Mutating a minibinder against an HMA domain-containing protein

The target was an HMA domain-containing protein from Bacteroidota.

Target sequence: MSLKILELKIEGMTCPSCSAAVERCLDELEGIQEKIVDHHTDSGKIAFDESIISEEEIIAKINEGHYKVAGFENIENALVIPECPECAKSGQLVPNTVFQSNLKTESLRKINLGTKNFICFNPDCKIAYYNEEIKIDLSELKRELWFKKGSKRKIICYCNNIDSEQIKEAILNHQLTTWEEITSHYRSKVLEKCEIINPTGYCCRANFKKEIDKFTNQ

Starting binder sequence: NLEKILDYYKDEFDDPIDAFLHYFVEFNKEYPDASKEIRELFEKLSYQLVYEGLSKEEFIKKLREILRKI

Computed backbone of the complex, before any changes:
Amino acid sequence: MSLKILELKIEGMTCPSCSAAVERCLDELEGIQEKIVDHHTDSGKIAFDESIISEEEIIAKINEGHYKVAGFENIENALVIPECPECAKSGQLVPNTVFQSNLKTESLRKINLGTKNFICFNPDCKIAYYNEEIKIDLSELKRELWFKKGSKRKIICYCNNIDSEQIKEAILNHQLTTWEEITSHYRSKVLEKCEIINPTGYCCRANFKKEIDKFTNQ
Amino acid sequence: NLEKILDYYKDEFDDPIDAFLHYFVEFNKEYPDASKEIRELFEKLSYQLVYEGLSKEEFIKKLREILRKI
């Protein structure tokens, strides 16, 4: 399994807030590993996992807004993703900041910090992160992975430590309906640092919205 | 700016490694064109935090030394 790079020509971006808006809409998608959107060059460079998301889905998401993808080019095989050494399923690349943030310090001190690291998404597997030299099991993490069997909480927002039951309680008992309202209800200092704290490196806002919608329609 | 962000993070986190990671993300957003020399100083600070251990005060002092070179 390898990441693909999609180079986009995006029309309609006239200011920094325009490129930020495009990047923010892509934060809602799973399978996006990196993105650089630049209104000065009318371009976007998107690294994605083709097993999770397609170039068509990425382009459609951008086109739903006020911007138009005028062209694109696929660059194959930017990175070969190794299989999990325990379960043999393909993982995904995680940013080093995410990897370092989620390991207990004693485990972090035992590894080479310059390596590329991968997350194992298999719910049945005891491995959290791995590379060619090491494997890190669930007990070596600061935080549970919500998708692993045996996790006690379905954590939706790792930055603010908010799980699905807390979202449900906020909606049903306090009539709160937005990420901003619910996070502020539970935290006096709200963090938005998924690119560091979320163990997958994905933005939590999309999953948070899905959880809100789940309980708002009840 | 960066000094206000530093003051926020030094009070928010007990672990200098967590504070560094949060600060480093903000630095990269504000200074995407930072020189190789500056980036190497951040890398060295990261290695000191992880392998040698730094007190919160030592981390903040070293971080401010890097900021003065910008």

All structures and outcomes were computed, so each change in binding is a prediction rather than a measurement.

Round 1 changed the binder's aspartate 15 to glutamate, in a loop, and valine 50 to phenylalanine, in helix 3. The starting design had no reliable placement on the target, so neither residue had assignable contacts. Predicted binding was reduced. The variant could not be placed either, leaving the result unexplained, and the starting design remained the current lead.

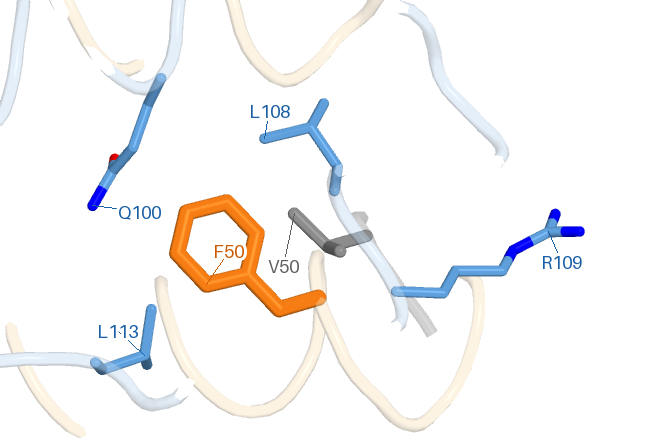
Valine 50 to phenylalanine, with the old side chain gray, the new one orange, and target Gln100, Leu108, Arg109 and Leu113 blue. These views use one predicted model apiece and draw its polar contacts as dashes; the text goes by what most predictions agree on, which may be fewer bonds.

Round 2 mutated histidine 22 to serine in helix 2 and serine 46 to tyrosine in helix 3, again with no earlier contacts to go on. Predicted binding was greatly improved, and this became the current lead. The binder now had a defined position, with its Ser22 against target Lys193 and its Tyr46 against target Leu113. The small serine may have relieved crowding while the tyrosine added packing surface, but their contributions could not be separated.

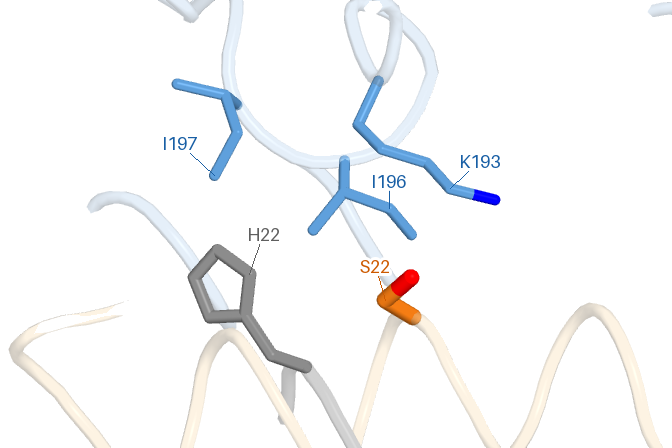
Histidine 22 to serine, with target Lys193, Ile196 and Ile197.

Round 3 changed aspartate 18 to serine and leucine 21 to glutamine, both in helix 2. Binder Asp18 had formed salt bridges with the target's Lys142 and Arg143, hydrogen-bonded to its Ser101 and rested against its Ile197. Binder Leu21 had lain against target Gln100, Ser101 and Ile196. The calculation strongly disfavored the pair. No dependable complex emerged, plausibly because a complementary charge and a nonpolar contact were removed together.

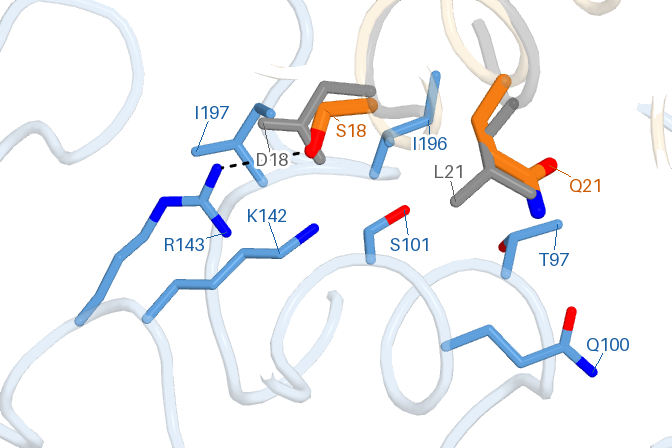
Aspartate 18 to serine and leucine 21 to glutamine, with target Gln100, Ser101, Lys142, Arg143, Ile196 and Ile197.

Round 4 took tyrosine 8 to phenylalanine in helix 1 and isoleucine 17 to leucine in helix 2. The tyrosine had hydrogen-bonded to the backbone of target Val190, and the isoleucine had touched target Leu108. Predicted binding was essentially unchanged, and neither mutation was kept. The phenylalanine lay against target Lys189 and Leu191, perhaps offsetting the lost hydrogen bond, while the leucine only grazed target Gln100 and Leu108.

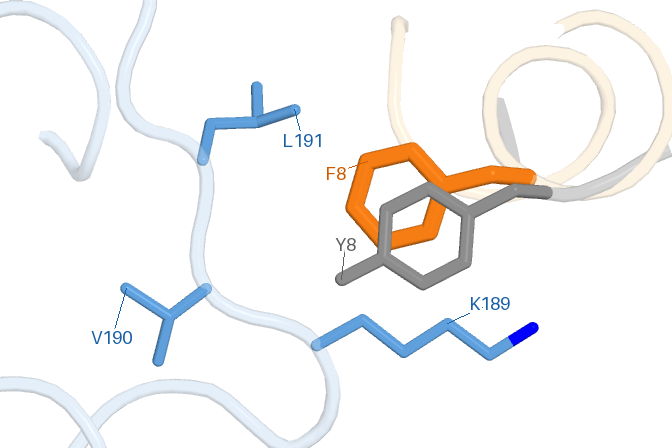
Tyrosine 8 to phenylalanine, with target Lys189, Val190 and Leu191.

Round 5 changed aspartate 18 to histidine and lysine 29 to asparagine in helix 2. The aspartate had paired with target Lys142 and Arg143, whereas the lysine had merely brushed target His40. The mutations were predicted to impair binding severely. The binder could no longer be placed reliably, probably because histidine, bulkier and lacking a negative charge, could not replace the salt bridges.

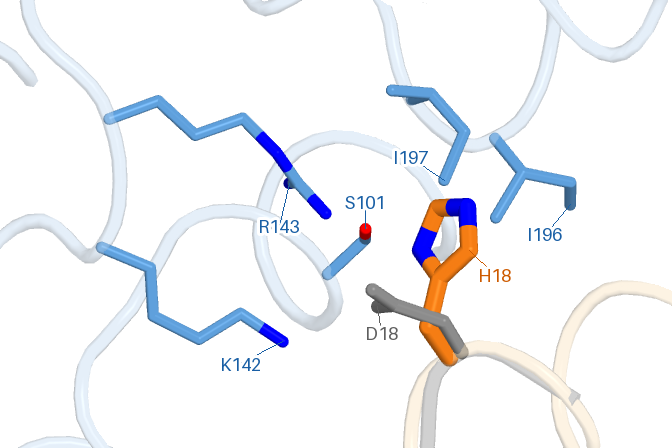
Aspartate 18 to histidine, superimposed on the earlier design's pose, with target Ser101, Lys142, Arg143 and Ile197.

Round 6 mutated glutamate 12 to valine in helix 1 and tyrosine 51 to glutamine in helix 3. The glutamate had rested on target Lys189 and Leu191, and the tyrosine had contacted target Arg109 and hydrogen-bonded to its backbone. The calculation favored this variant, which became the current lead. The valine still met target Lys189, the glutamine hardly reached target Arg109, and binder Tyr9 gained a hydrogen bond to target Lys193. Since both mutated positions lost contacts, the benefit may have come indirectly, from how helix 1 settled.

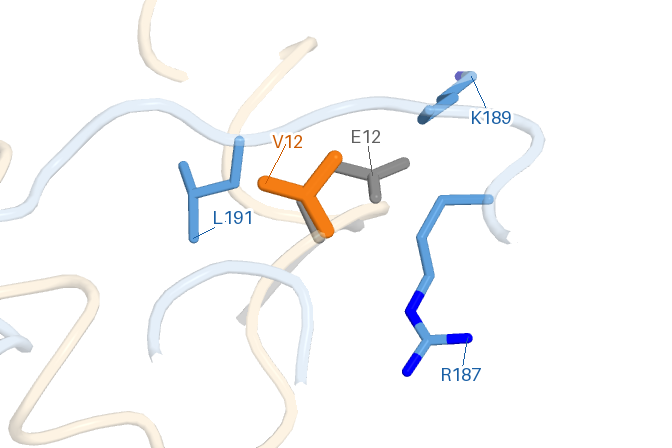
Glutamate 12 to valine, with target Arg187, Lys189 and Leu191.

Round 7 changed aspartate 18 to serine and leucine 21 to lysine. The aspartate had bridged target Lys142 and Arg143, and the leucine had covered target Gln100, Ser101 and Ile196. Predicted binding was sharply reduced. No trustworthy pose was found; removing an acid and adding a base near positively charged target residues probably compounded the loss of leucine packing.

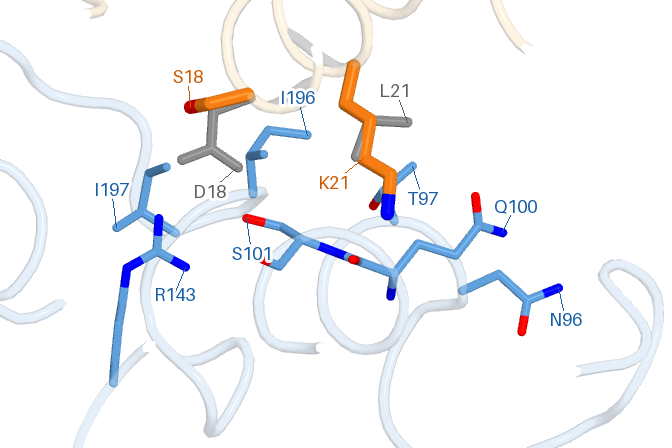
Leucine 21 to lysine and aspartate 18 to serine, superimposed on the earlier design's pose, with target Gln100, Ser101, Arg143 and Ile196.

Round 8 combined alanine 19 to leucine and tyrosine 23 to phenylalanine in helix 2 with leucine 63 to methionine in helix 4. None had been in consistent contact with the target. Predicted binding was improved, and all three entered the current lead. The new residues also stayed off the target. Elsewhere, binder Phe13 gained contact with target Ile197 and binder Glu26 with target Lys193, while binder Tyr46 left target Leu113. Repacking within the binder may have adjusted its binding face, though no single mutation could be credited.

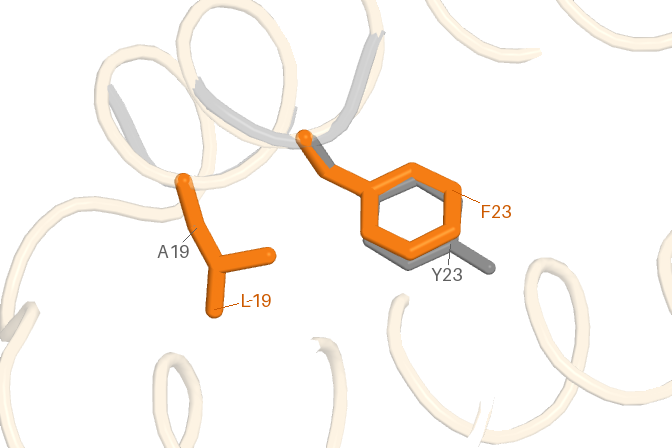
Alanine 19 to leucine and tyrosine 23 to phenylalanine, with the old binder superimposed on the new pose and no target residue near enough to draw.

Round 9 changed leucine 2 to methionine and tyrosine 9 to phenylalanine in helix 1. The leucine had no lasting target contact, while the tyrosine had both leaned on and hydrogen-bonded to target Lys193. The calculation showed no clear preference, so the current lead stood. The methionine stayed off the target, and the phenylalanine kept the packing without the hydrogen bond, suggesting that the hydroxyl mattered little here. Some packing was lost at binder Asp11, Val12 and Leu21, and some gained at binder Gln51.

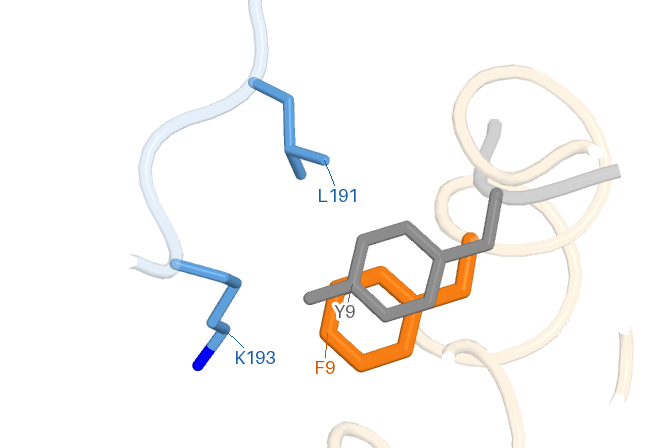
Tyrosine 9 to phenylalanine, with target Leu191 and Lys193.

Round 10 mutated serine 22 to tryptophan and, in a loop, proline 32 to phenylalanine. Only the serine had steadily touched the target, at Lys193. The pair was heavily disfavored by the calculation. The tryptophan reached target Lys193 and Ile196, and the phenylalanine found no partner. The binder shifted, losing the hydrogen bonds from its Tyr8 and Tyr9 to target Val190 and Lys193 despite new contacts with target Lys189 and Leu191. The large ring probably did not fit the original arrangement.

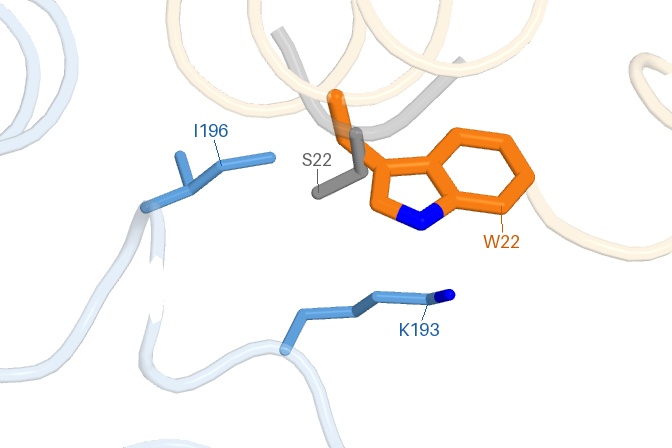
Serine 22 to tryptophan, with target Lys193 and Ile196.

Round 11 combined tyrosine 9 to phenylalanine with leucine 49 to valine in helix 3 and lysine 61 to glutamate in helix 4. Of these, only the tyrosine had engaged the target, at Lys193. Predicted binding was reduced. The phenylalanine again kept its packing without the hydrogen bond, and the other two made no regular target contact. Because round 9 had tolerated this phenylalanine, the other mutations may have acted through the binder's fold or charge.

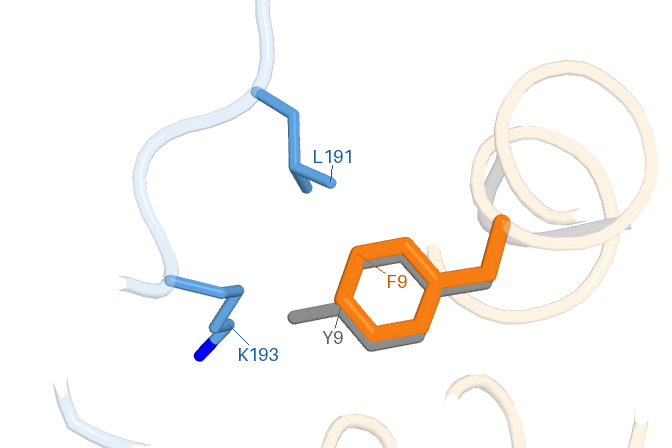
Tyrosine 9 to phenylalanine, beside target Leu191 and Lys193.

Round 12 changed asparagine 28 to leucine in helix 2 and tyrosine 46 to alanine. The asparagine had no persistent target contact, and the tyrosine by now hydrogen-bonded to target Gln100. These mutations were predicted to impair binding. Neither new residue engaged the target, and binder Leu21 lost target Ile196, although binder Val12 gained target Leu191. Losing the tyrosine's reach and hydrogen bond was the likelier cause.

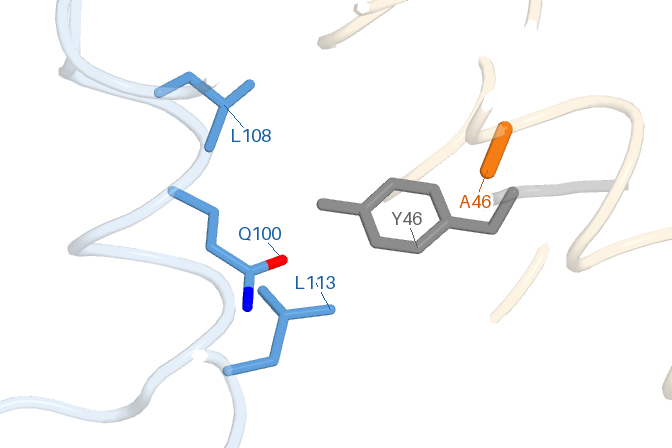
Tyrosine 46 to alanine, with target Gln100, Leu108 and Leu113.

Round 13 took aspartate 33 to glutamine, in a loop without steady target contacts, and valine 50 to serine. The valine had nestled against target Leu108 and Arg109, making a backbone hydrogen bond to the latter. The calculation disfavored the variant. The glutamine remained off the target, and the serine kept target Leu108 but lost both interactions with the arginine. A small polar side chain probably covered this patch less well.

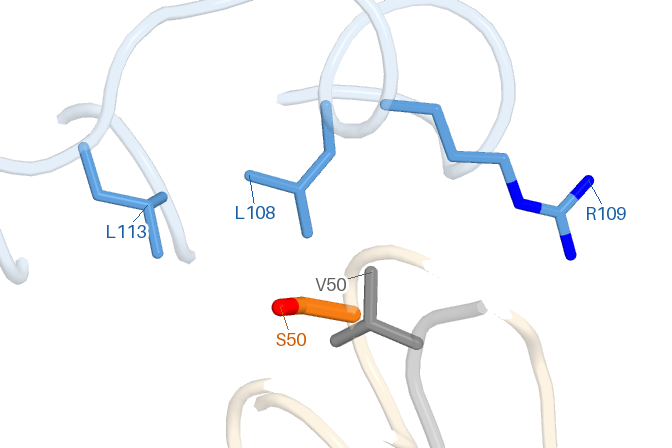
Valine 50 to serine, with target Leu108, Arg109 and Leu113.

Round 14 paired tyrosine 8 to phenylalanine with aspartate 33 to asparagine. The tyrosine had bonded to the backbone of target Val190, and the aspartate had no regular target partner. Predicted binding was about the same, and the current lead was retained. The phenylalanine only skimmed target Lys189 and Val190, and the asparagine added no contact. As in round 4, the tyrosine's hydrogen bond appeared dispensable.

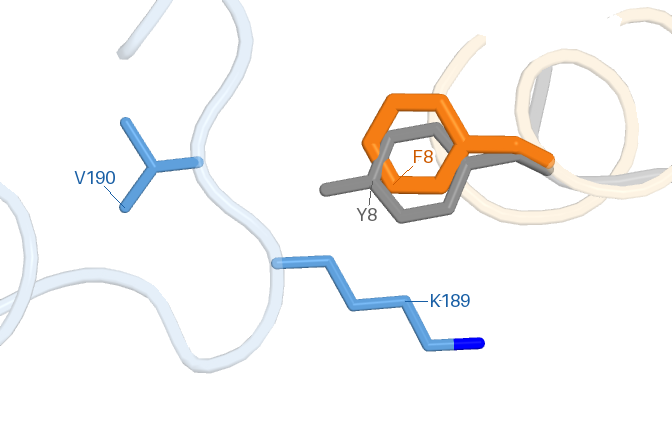
Tyrosine 8 to phenylalanine, with target Lys189 and Val190.

Round 15 mutated leucine 21 to methionine and serine 22 to proline. The leucine had contacted target Gln100, Ser101 and Ile196, and the serine target Lys193. A large reduction in binding was predicted. The methionine now met target Thr97 and Ile196, and the proline target Lys193 and Ile196. Among other rearrangements, binder Asp15 lost its salt bridge to target Lys142, and binder Ile17 moved from target Leu108 to Thr105. Proline cannot donate a backbone hydrogen bond and may have distorted helix 2, although the methionine could also have contributed.

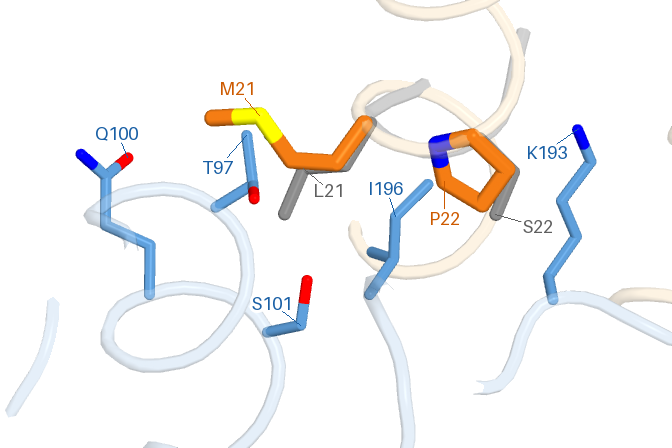
Leucine 21 to methionine and serine 22 to proline, with target Thr97, Gln100, Ser101, Lys193 and Ile196.

Round 16 changed phenylalanine 13 to tyrosine, in a loop, and valine 50 to threonine. The phenylalanine had rested on target Leu191 and Ile197, and the valine on target Leu108 and Arg109. Predicted binding was reduced. The tyrosine kept the same partners, while the threonine retained the backbone hydrogen bond but stopped packing against target Arg109. Each mutation put a hydroxyl beside nonpolar target side chains, and either may have been costly to bury.

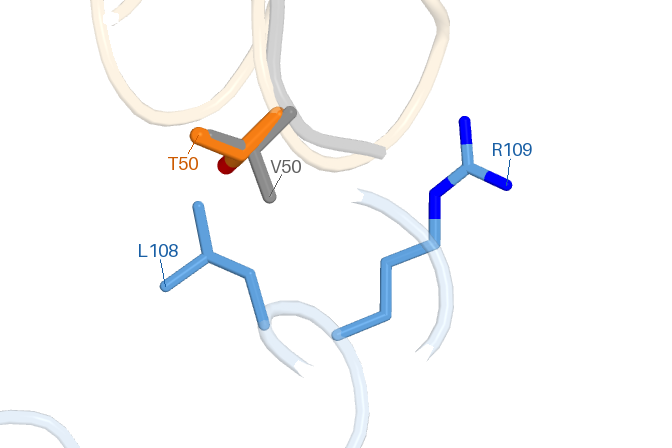
Valine 50 to threonine, with target Leu108 and Arg109.

The best design overall came from round 8, with predicted binding greatly improved over the start. It carried Ser22 and Tyr46 from round 2, Val12 and Gln51 from round 6, and Leu19, Phe23 and Met63 from round 8.

Final binder sequence: NLEKILDYYKDVFDDPIDLFLSFFVEFNKEYPDASKEIRELFEKLYYQLVQEGLSKEEFIKKMREILRKI

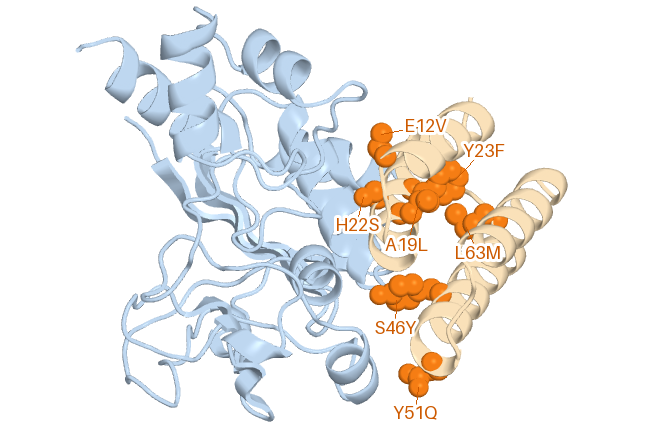
The whole final complex, with the target pale blue, the binder pale orange and side chains that differ from the start as orange spheres.

The predictions favored an interface centered on the binder's helix 2: an acidic Asp18 facing target Lys142 and Arg143, a nonpolar Leu21 against target Gln100, Ser101 and Ile196, and a small Ser22 beside target Lys193. On one flank, they favored binder Tyr46 reaching target Gln100 and a compact, nonpolar Val50 on target Leu108 and Arg109. On the other, binder Phe13 covered target Leu191 and Ile197, while binder positions 8 and 9 each appeared to accept tyrosine or phenylalanine. Binder Asp11, Asp15 and Glu26 added salt bridges to target Lys189, Lys142 and Lys193, respectively.

The calculation disfavored designs that removed the acid at binder position 18, put a polar or charged residue at 21, placed tryptophan or proline at 22, shortened 46 to alanine, or made 50 polar or bulky. Because mutations always came in groups, these position-by-position preferences remained inferences. Together they pointed to a binder that meets this target's basic residues with acids and its nonpolar patches with closely fitting hydrophobic side chains.